# Side-chain swaps in a minibinder against an FHA domain-containing protein

The binder covered a patch of strands and neighbouring loops on an FHA domain-containing protein from Oceanispirochaeta. The strands offered mostly nonpolar side chains and exposed backbone, while the loops were largely polar or charged. All structures and binding outcomes described here were computed, not measured.

Target sequence: MQKTKWFLEGLIKGDSRWNIPIDKGETQIGRSTECDLILQAPSVSRIHGIIKIFADGVYLKDLGSRNGTYINGVRIVDEKKLSINDIIRFGELEFCLRELEEEDEKTQIDMEKQQETDFIRLYGLSSREEEVLYLLIKGLKTKEIARRLFISQGTAKNHVLSIYTKTDCHSRIEIARKYQDF

Starting binder, 73 residues: SRSLEELIESGELDPENFSEFVRRIRSGEPFEVIDPELGLVAATDRSGRRRYQLLPPEAAEEILRLVEERRRQ

A model of the two together, with the target as the first chain:
């Protein structure tokens, strides 16, 4: 019985077209062919880092890499707990931690609503923008947001652009990070 | 696009790693080129363990060629 499935989404220009599942308790990352995720880039060490999944969350540890392991631009020196939408960098390669949308969303709703309310008030988001923000933070693309809210893709895109303007963000990753740090 | 020799000389491709991929392909290990333009490749070993590799696109294209060559033999 699985509750949460985690993915690393590669950050590429335009749309992300691939997600690398983290389907084991440990995922070793590096240039070595013995790793679970093999990154063939000069800036990545042979044994660079490891992602561990525990009952209380997902953790990232640098394994003595030459060029470092980073969370949201900050080099880590100790094992760190990851948050959804964190930007993880191994050398020069960046990934975003994603969660599958499934089961057991109910117990978290009250905490998320309070955070959304405070964030909405601070940046002056409209009620429609609030609905869009919620889905945007959960990682839905504009097309999926439009479908969920029964609006056109153009209307959803305009709301997303309005959110970016009001919060001084330029990407979904940036708004997710800002929300997370709130 | 650049040759494999150029990638090795620039340090973008580890020749021993690539030789190991070639050996695994020729021994029958299933390799799938998921996205040749991004260089994303997956391999599945005998135990069913799936590993993902992100390679230079030119190396991924060579892997695709080897996989197809093996299938024809």
């Amino acid at each position: 019985m699985q509750k949460t499935k985690w993915f690393l989404e590669g950050l590429i220009k335009g749309d992300s077209r691939w997600n690398i599942p983290i389907d084991k308790g440990e995922t070793q990352i590096g240039r070595s062919t013995e790793c679970d995720l093999i990154l063939q880039a000069p800036s990545v060490s042979r044994i660079h880092g490891i992602i561990k999944i525990f009952a209380d969350g997902v953790y990232l540890k640098d394994l003595g890499s030459r060029n470092g392991t980073y969370i949201n631009g900050v080099r880590i020196v100790d094992e760190k707990k990851l948050s959804i939408n964190d930007i993880i960098r191994f050398g020069e390669l960046e990934f975003c931690l994603r969660e599958l949308e499934e089961e057991d969303e109910k117990t978290q709703i009250d905490m998320e609503k309070q955070q959304e309310t405070d964030f909405i008030r601070l940046y002056g988001l409209s009620s429609r923008e609030e609905e869009v923000l919620y889905l945007l933070i959960k990682g839905l693309k504009t097309k999926e947001i439009a479908r969920r809210l029964f609006i056109s893709q153009g209307t959803a895109k305009n709301h997303v652009l309005s959110i970016y303007t009001k919060t001084d963000c330029h990407s979904r990753i940036e708004i997710a990070r800002k929300y997370q740090d709130f | 696009s650049r040759s494999l020799e150029e990638l090795i000389e620039s340090g973008e491709l580890d020749p021993e790693n690539f030789s190991e991929f070639v050996r695994r392909i020729r021994s029958g290990e299933p390799f799938e080129v998921i996205d040749p333009e991004l260089g994303l490749v997956a391999a599945t070993d005998r135990s069913g363990r799936r590993r993902y590799q992100l390679l230079p696109p030119e190396a991924a294209e060579e892997i695709l060629r080897l996989v197809e060559e093996r299938r024809r033999q």

At the start, the binder's third strand paired with the target backbone at D36, I38 and Q40. Its second helix lay against target T33, and a binder loop touched target W18.

## Trial 1: L38V

Binder L38, in that loop, packed against target W18. The swap to valine ranked better than the starting design and was kept. V38 touched target I12 as well as W18, suggesting that a compact nonpolar side chain fitted this spot well.

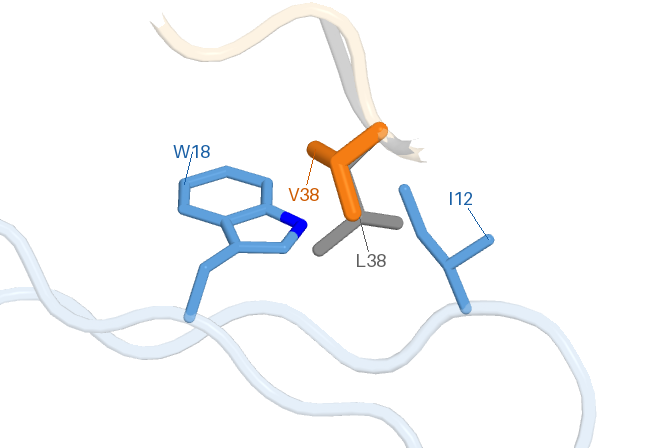
L38V beside target I12 and W18, with the old side chain gray, the new one orange and target residues blue. The close-ups each come from a single predicted structure, whose polar contacts are dashed; a bond that most other predictions lack is treated as absent in the text.

## Trial 2: L54S

Binder L54, in the third strand, lay against target W18 and L39 and paired with the backbone of I38 and Q40. Serine scored far below the best design so far and was dropped. It still hydrogen-bonded to that backbone but lost L39, so the likely cost was leucine's nonpolar bulk.

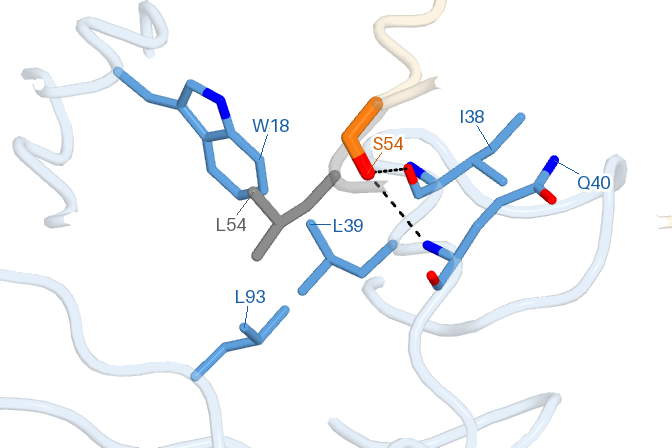
L54S with target W18, I38, L39, Q40 and L93.

## Trial 3: N17Y

In the second helix, binder N17 touched target T33 and hydrogen-bonded to the R31 backbone. Tyrosine was predicted to be helpful and was carried forward. It gave up that bond but lay across target T33, I38 and Q40, and the longer reach may explain the gain.

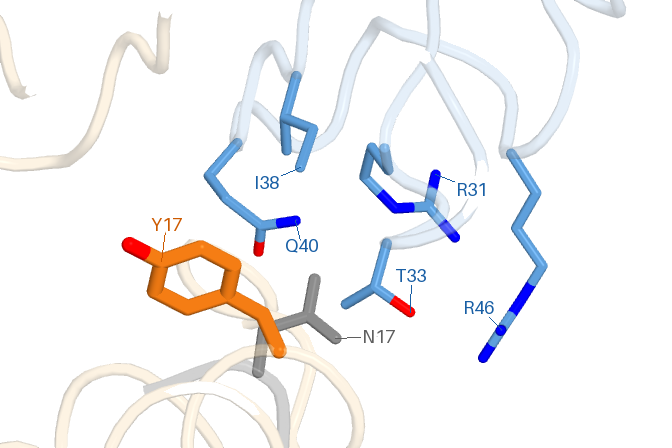
N17Y with target R31, T33, I38, Q40 and R46.

## Trial 4: V38T

Binder V38 now contacted target I12, R17 and W18. Threonine ranked far worse, and valine stayed. T38 retained only W18, and the binder shifted. The two side chains are similar in shape, so the polar hydroxyl was probably at fault.

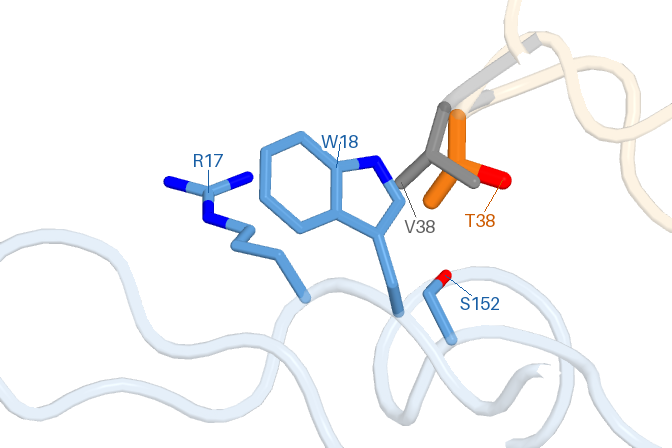
V38T with target R17, W18 and S152, the old binder overlaid on the new pose.

## Trial 5: L55N

Just past the third strand, binder L55 rested on target Q40. Asparagine was expected to reduce affinity sharply and was rejected. It only grazed Q40, and the binder moved, with its E20 and F21 losing their packing against target T33. Leucine may have steadied the end of the strand.

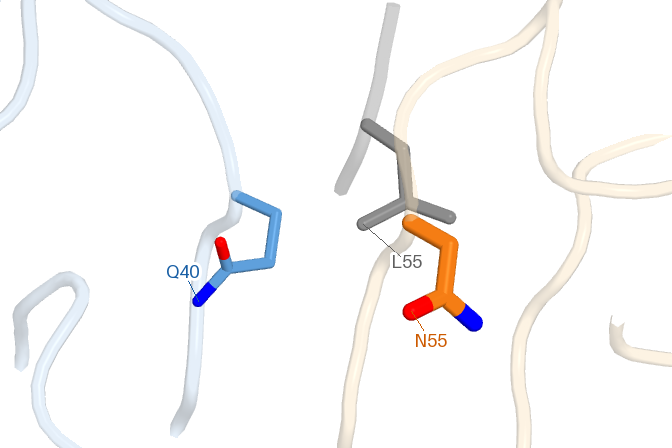
L55N beside target Q40.

## Trial 6: R49H

Binder R49, in the third strand, formed a salt bridge with target D36. Histidine scored about level with the best design so far and was not adopted. It lacked the bridge and only brushed target K24, suggesting that the charge pair contributed little.

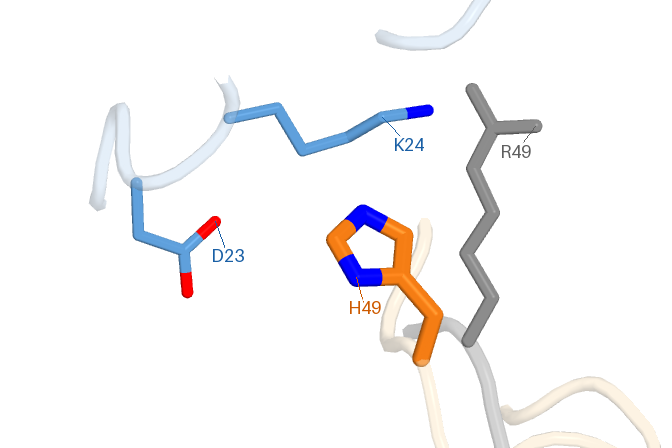
R49H with target D23 and K24, the old binder overlaid on the new pose.

## Trial 7: E20Q

Binder E20, in the second helix, packed against target T33. Glutamine was predicted to be very harmful, so glutamate remained. Q20 hydrogen-bonded to T33, but binder L13 and D14 lost contacts with target Q40, and binder E16 lost its salt bridge to target R46. The local contact did not explain so large a drop.

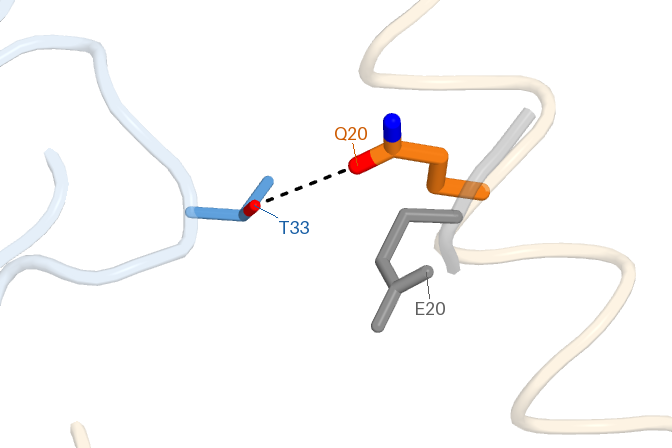
E20Q beside target T33.

## Trial 8: V38D

Aspartate replaced binder V38, which touched target I12, R17 and W18. The design ranked far worse and was discarded. D38 formed a salt bridge with R17 but lost I12, while binder E37 lost its own bridge to R17. As with threonine, polarity seemed unsuited to this site.

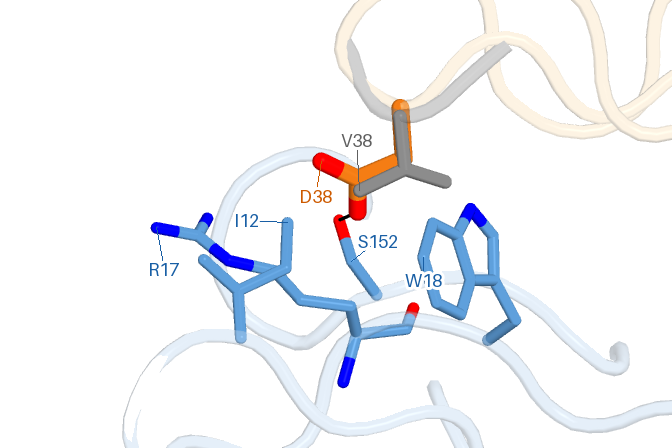
V38D with target I12, R17, W18 and S152, the old binder overlaid on the new pose.

## Trial 9: D35N + A42R + Q53V

Binder D35, in the first strand, formed a salt bridge with target R17. Binder A42 made no lasting target contact, and Q53 packed against target I38. The combination scored above the best design so far, and all three swaps were kept.

N35 only skimmed target S16, R17 and W18, R42 still had no stable partner, and V53 stayed on I38. The binder shifted, bringing its Y17 onto target R31 and S32 and off I38. Valine generally suits strands, but no swap could be credited individually.

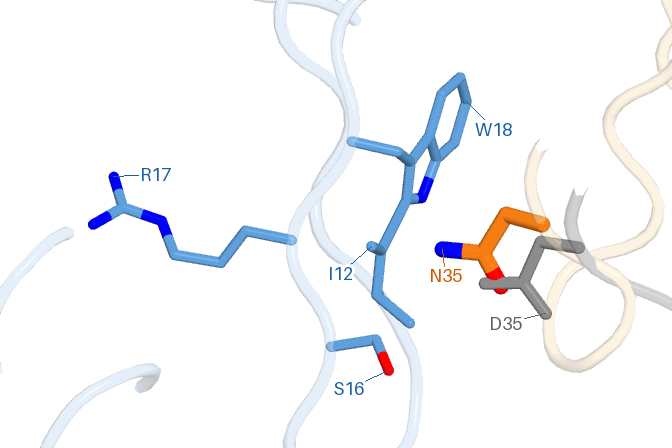
D35N with target I12, S16, R17 and W18.

## Trial 10: Y52L

Binder Y52, in the third strand, covered target I20 and P21 and paired with the backbone of D36 and I38. Leucine was expected to reduce affinity greatly and was not kept. The pairing and the P21 contact survived, but I20 was lost, suggesting that the ring was needed to span both side chains.

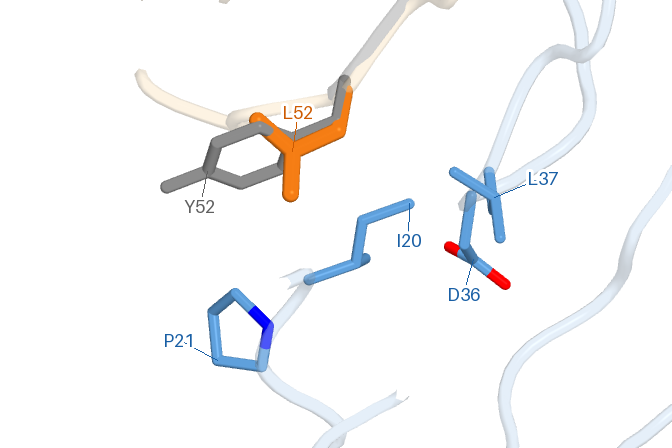
Y52L with target I20, P21, D36 and L37, the old binder overlaid on the new pose.

## Trial 11: R51Q

Binder R51, also in the third strand, hydrogen-bonded to the target C35 backbone and touched D36 and I38. Glutamine was expected to enhance affinity and joined the design. It bonded to the backbone of both T33 and C35 while staying against I38, and binder R49 gained a bond to the target E34 backbone. The shorter, neutral amide may have matched this loop more closely.

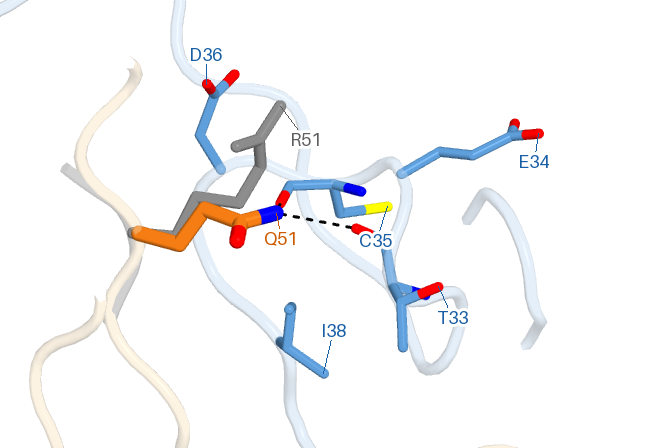
R51Q with target T33, E34, C35, D36 and I38.

## Trial 12: R49K

Binder R49 now bonded to the target E34 backbone and formed a salt bridge with D36, while lying near the like charge of K24. Lysine ranked about the same, and arginine stayed. K49 preserved both the bond and the bridge, consistent with a tolerant position.

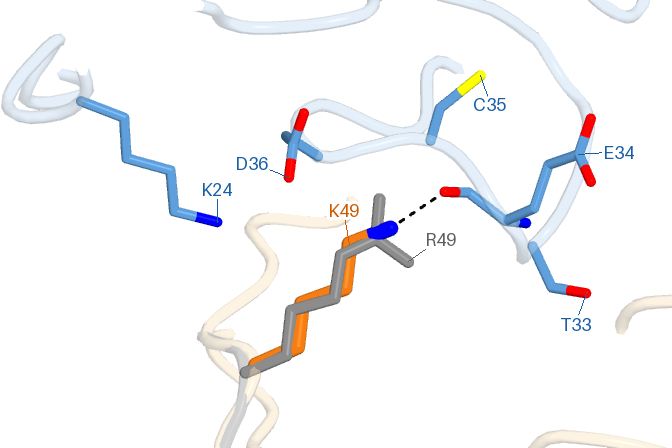
R49K with target K24, T33, E34, C35 and D36.

## Trial 13: N35K

Binder N35 made only glancing contact with target R17 and W18. Lysine was predicted to be harmless but no improvement, and was left out. It bonded to the R17 backbone and packed against W18, yet these contacts brought no evident benefit.

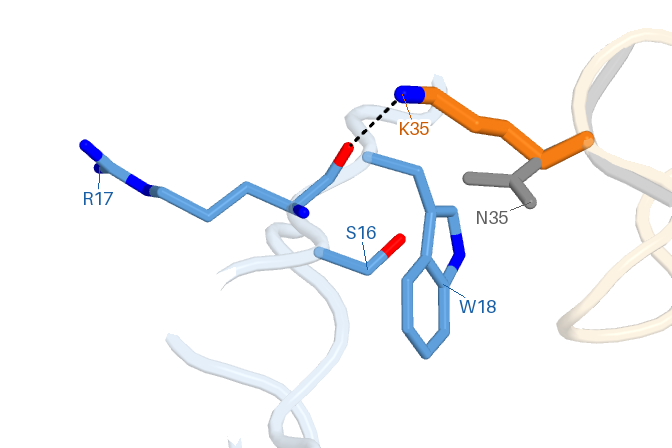
N35K with target S16, R17 and W18, the old binder overlaid on the new pose.

## Trial 14: F21L + V38L + Q51F

Binder F21, in the second helix, packed against target T33 and I38, and binder V38 against target W18. Binder Q51 touched target I38 and bonded to the T33 and C35 backbone. Together the swaps scored far below the best design so far, and none was kept.

L21 had no lasting target contact, and L38 merely brushed target I12. F51 lay on target D36 and I38, but its ring could not make the amide's bonds. Any of these losses could have contributed.

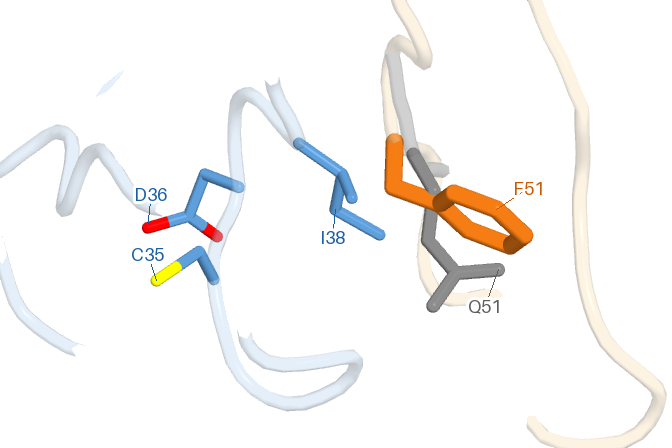
Q51F with target C35, D36 and I38.

## Trial 15: Y17W + V38I + Q51K

Binder Y17 lay across target R31, S32, T33 and Q40, binder V38 touched target W18, and binder Q51 bonded to the target T33 and C35 backbone. This set ranked far worse and was rejected.

W17 bonded to target Q40 and the R31 backbone but left S32, and binder I38 stayed on W18. K51 kept the bond to T33 but not to C35. Binder D14 also lost its salt bridge with target R31. The drop could not be assigned to one swap.

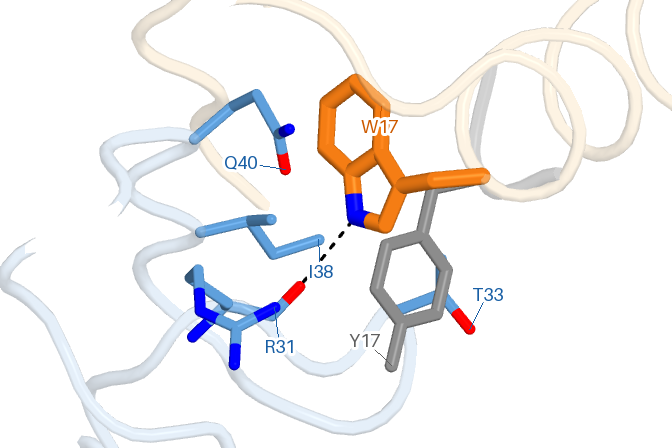
Y17W with target R31, T33, I38 and Q40.

## Trial 16: Y17E

Glutamate replaced binder Y17, which covered target R31, S32, T33 and Q40. The design ranked about the same, and tyrosine was retained. E17 touched S32, hydrogen-bonded to T33 and formed a salt bridge with target R46. These polar contacts apparently made up for the missing ring.

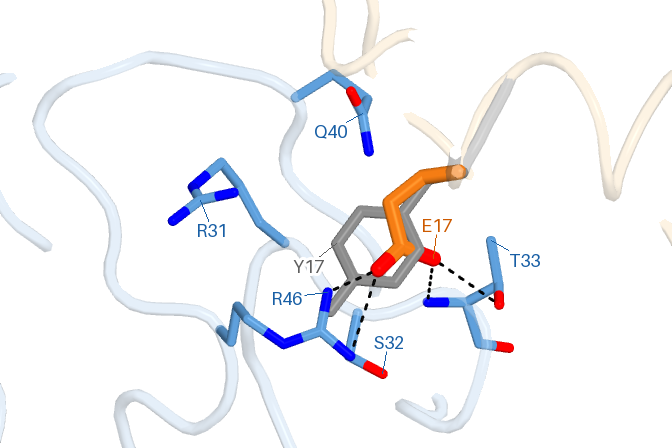
Y17E with target R31, S32, T33, Q40 and R46.

## Trial 17: D14N

Binder D14, in a loop, formed a salt bridge with target R31. Asparagine left the predicted affinity essentially unchanged and was not adopted. N14 only grazed target R31 and Q40, so this bridge also seemed dispensable.

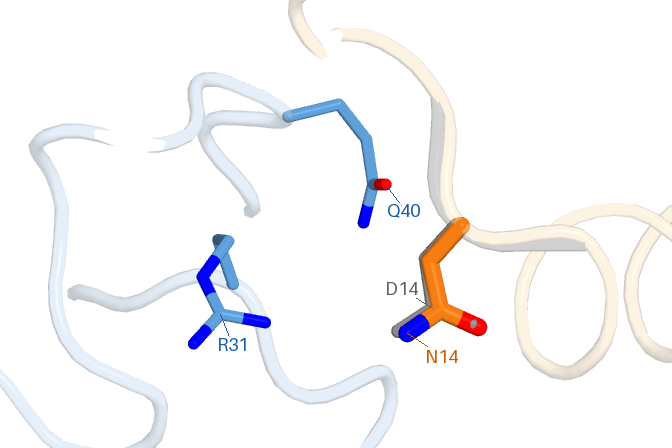
D14N with target R31 and Q40.

## The resulting design

The best design overall came from trial 11 and carried N17Y + D35N + L38V + A42R + R51Q + Q53V. It ranked far better than the start, and its interface was predicted with confidence.

Final binder: SRSLEELIESGELDPEYFSEFVRRIRSGEPFEVINPEVGLVRATDRSGRRQYVLLPPEAAEEILRLVEERRRQ

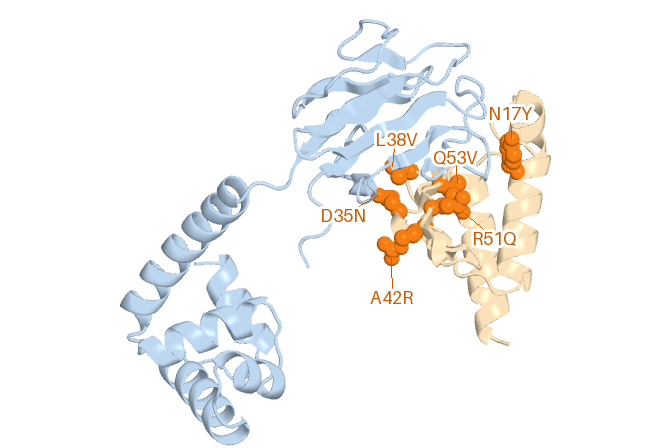
The final complex, with the target pale blue, the binder pale orange and the side chains changed from the start as orange spheres.

## What this target wants from a binder

The predictions favored a binder strand paired with the target backbone at D36, I38 and Q40. Along it, they favored glutamine at binder 51 for the target T33 and C35 backbone, an aromatic ring at 52 over target I20 and P21, and leucine at 54 against target W18 and L39. Leucine at binder 55 covered target Q40, and a small nonpolar valine at binder 38 suited target W18.

Near target T33, they favored glutamate at binder 20 and a side chain longer than asparagine at 17, where tyrosine and glutamate performed alike. Binder F21 packed here too, though it was never tested alone. Binder positions 14, 35 and 49 tolerated the single swaps tried, even where a salt bridge was lost.

The predictions argued against polar side chains at binder 38, 54 and 55, leucine in place of the ring at 52, and glutamine at 20.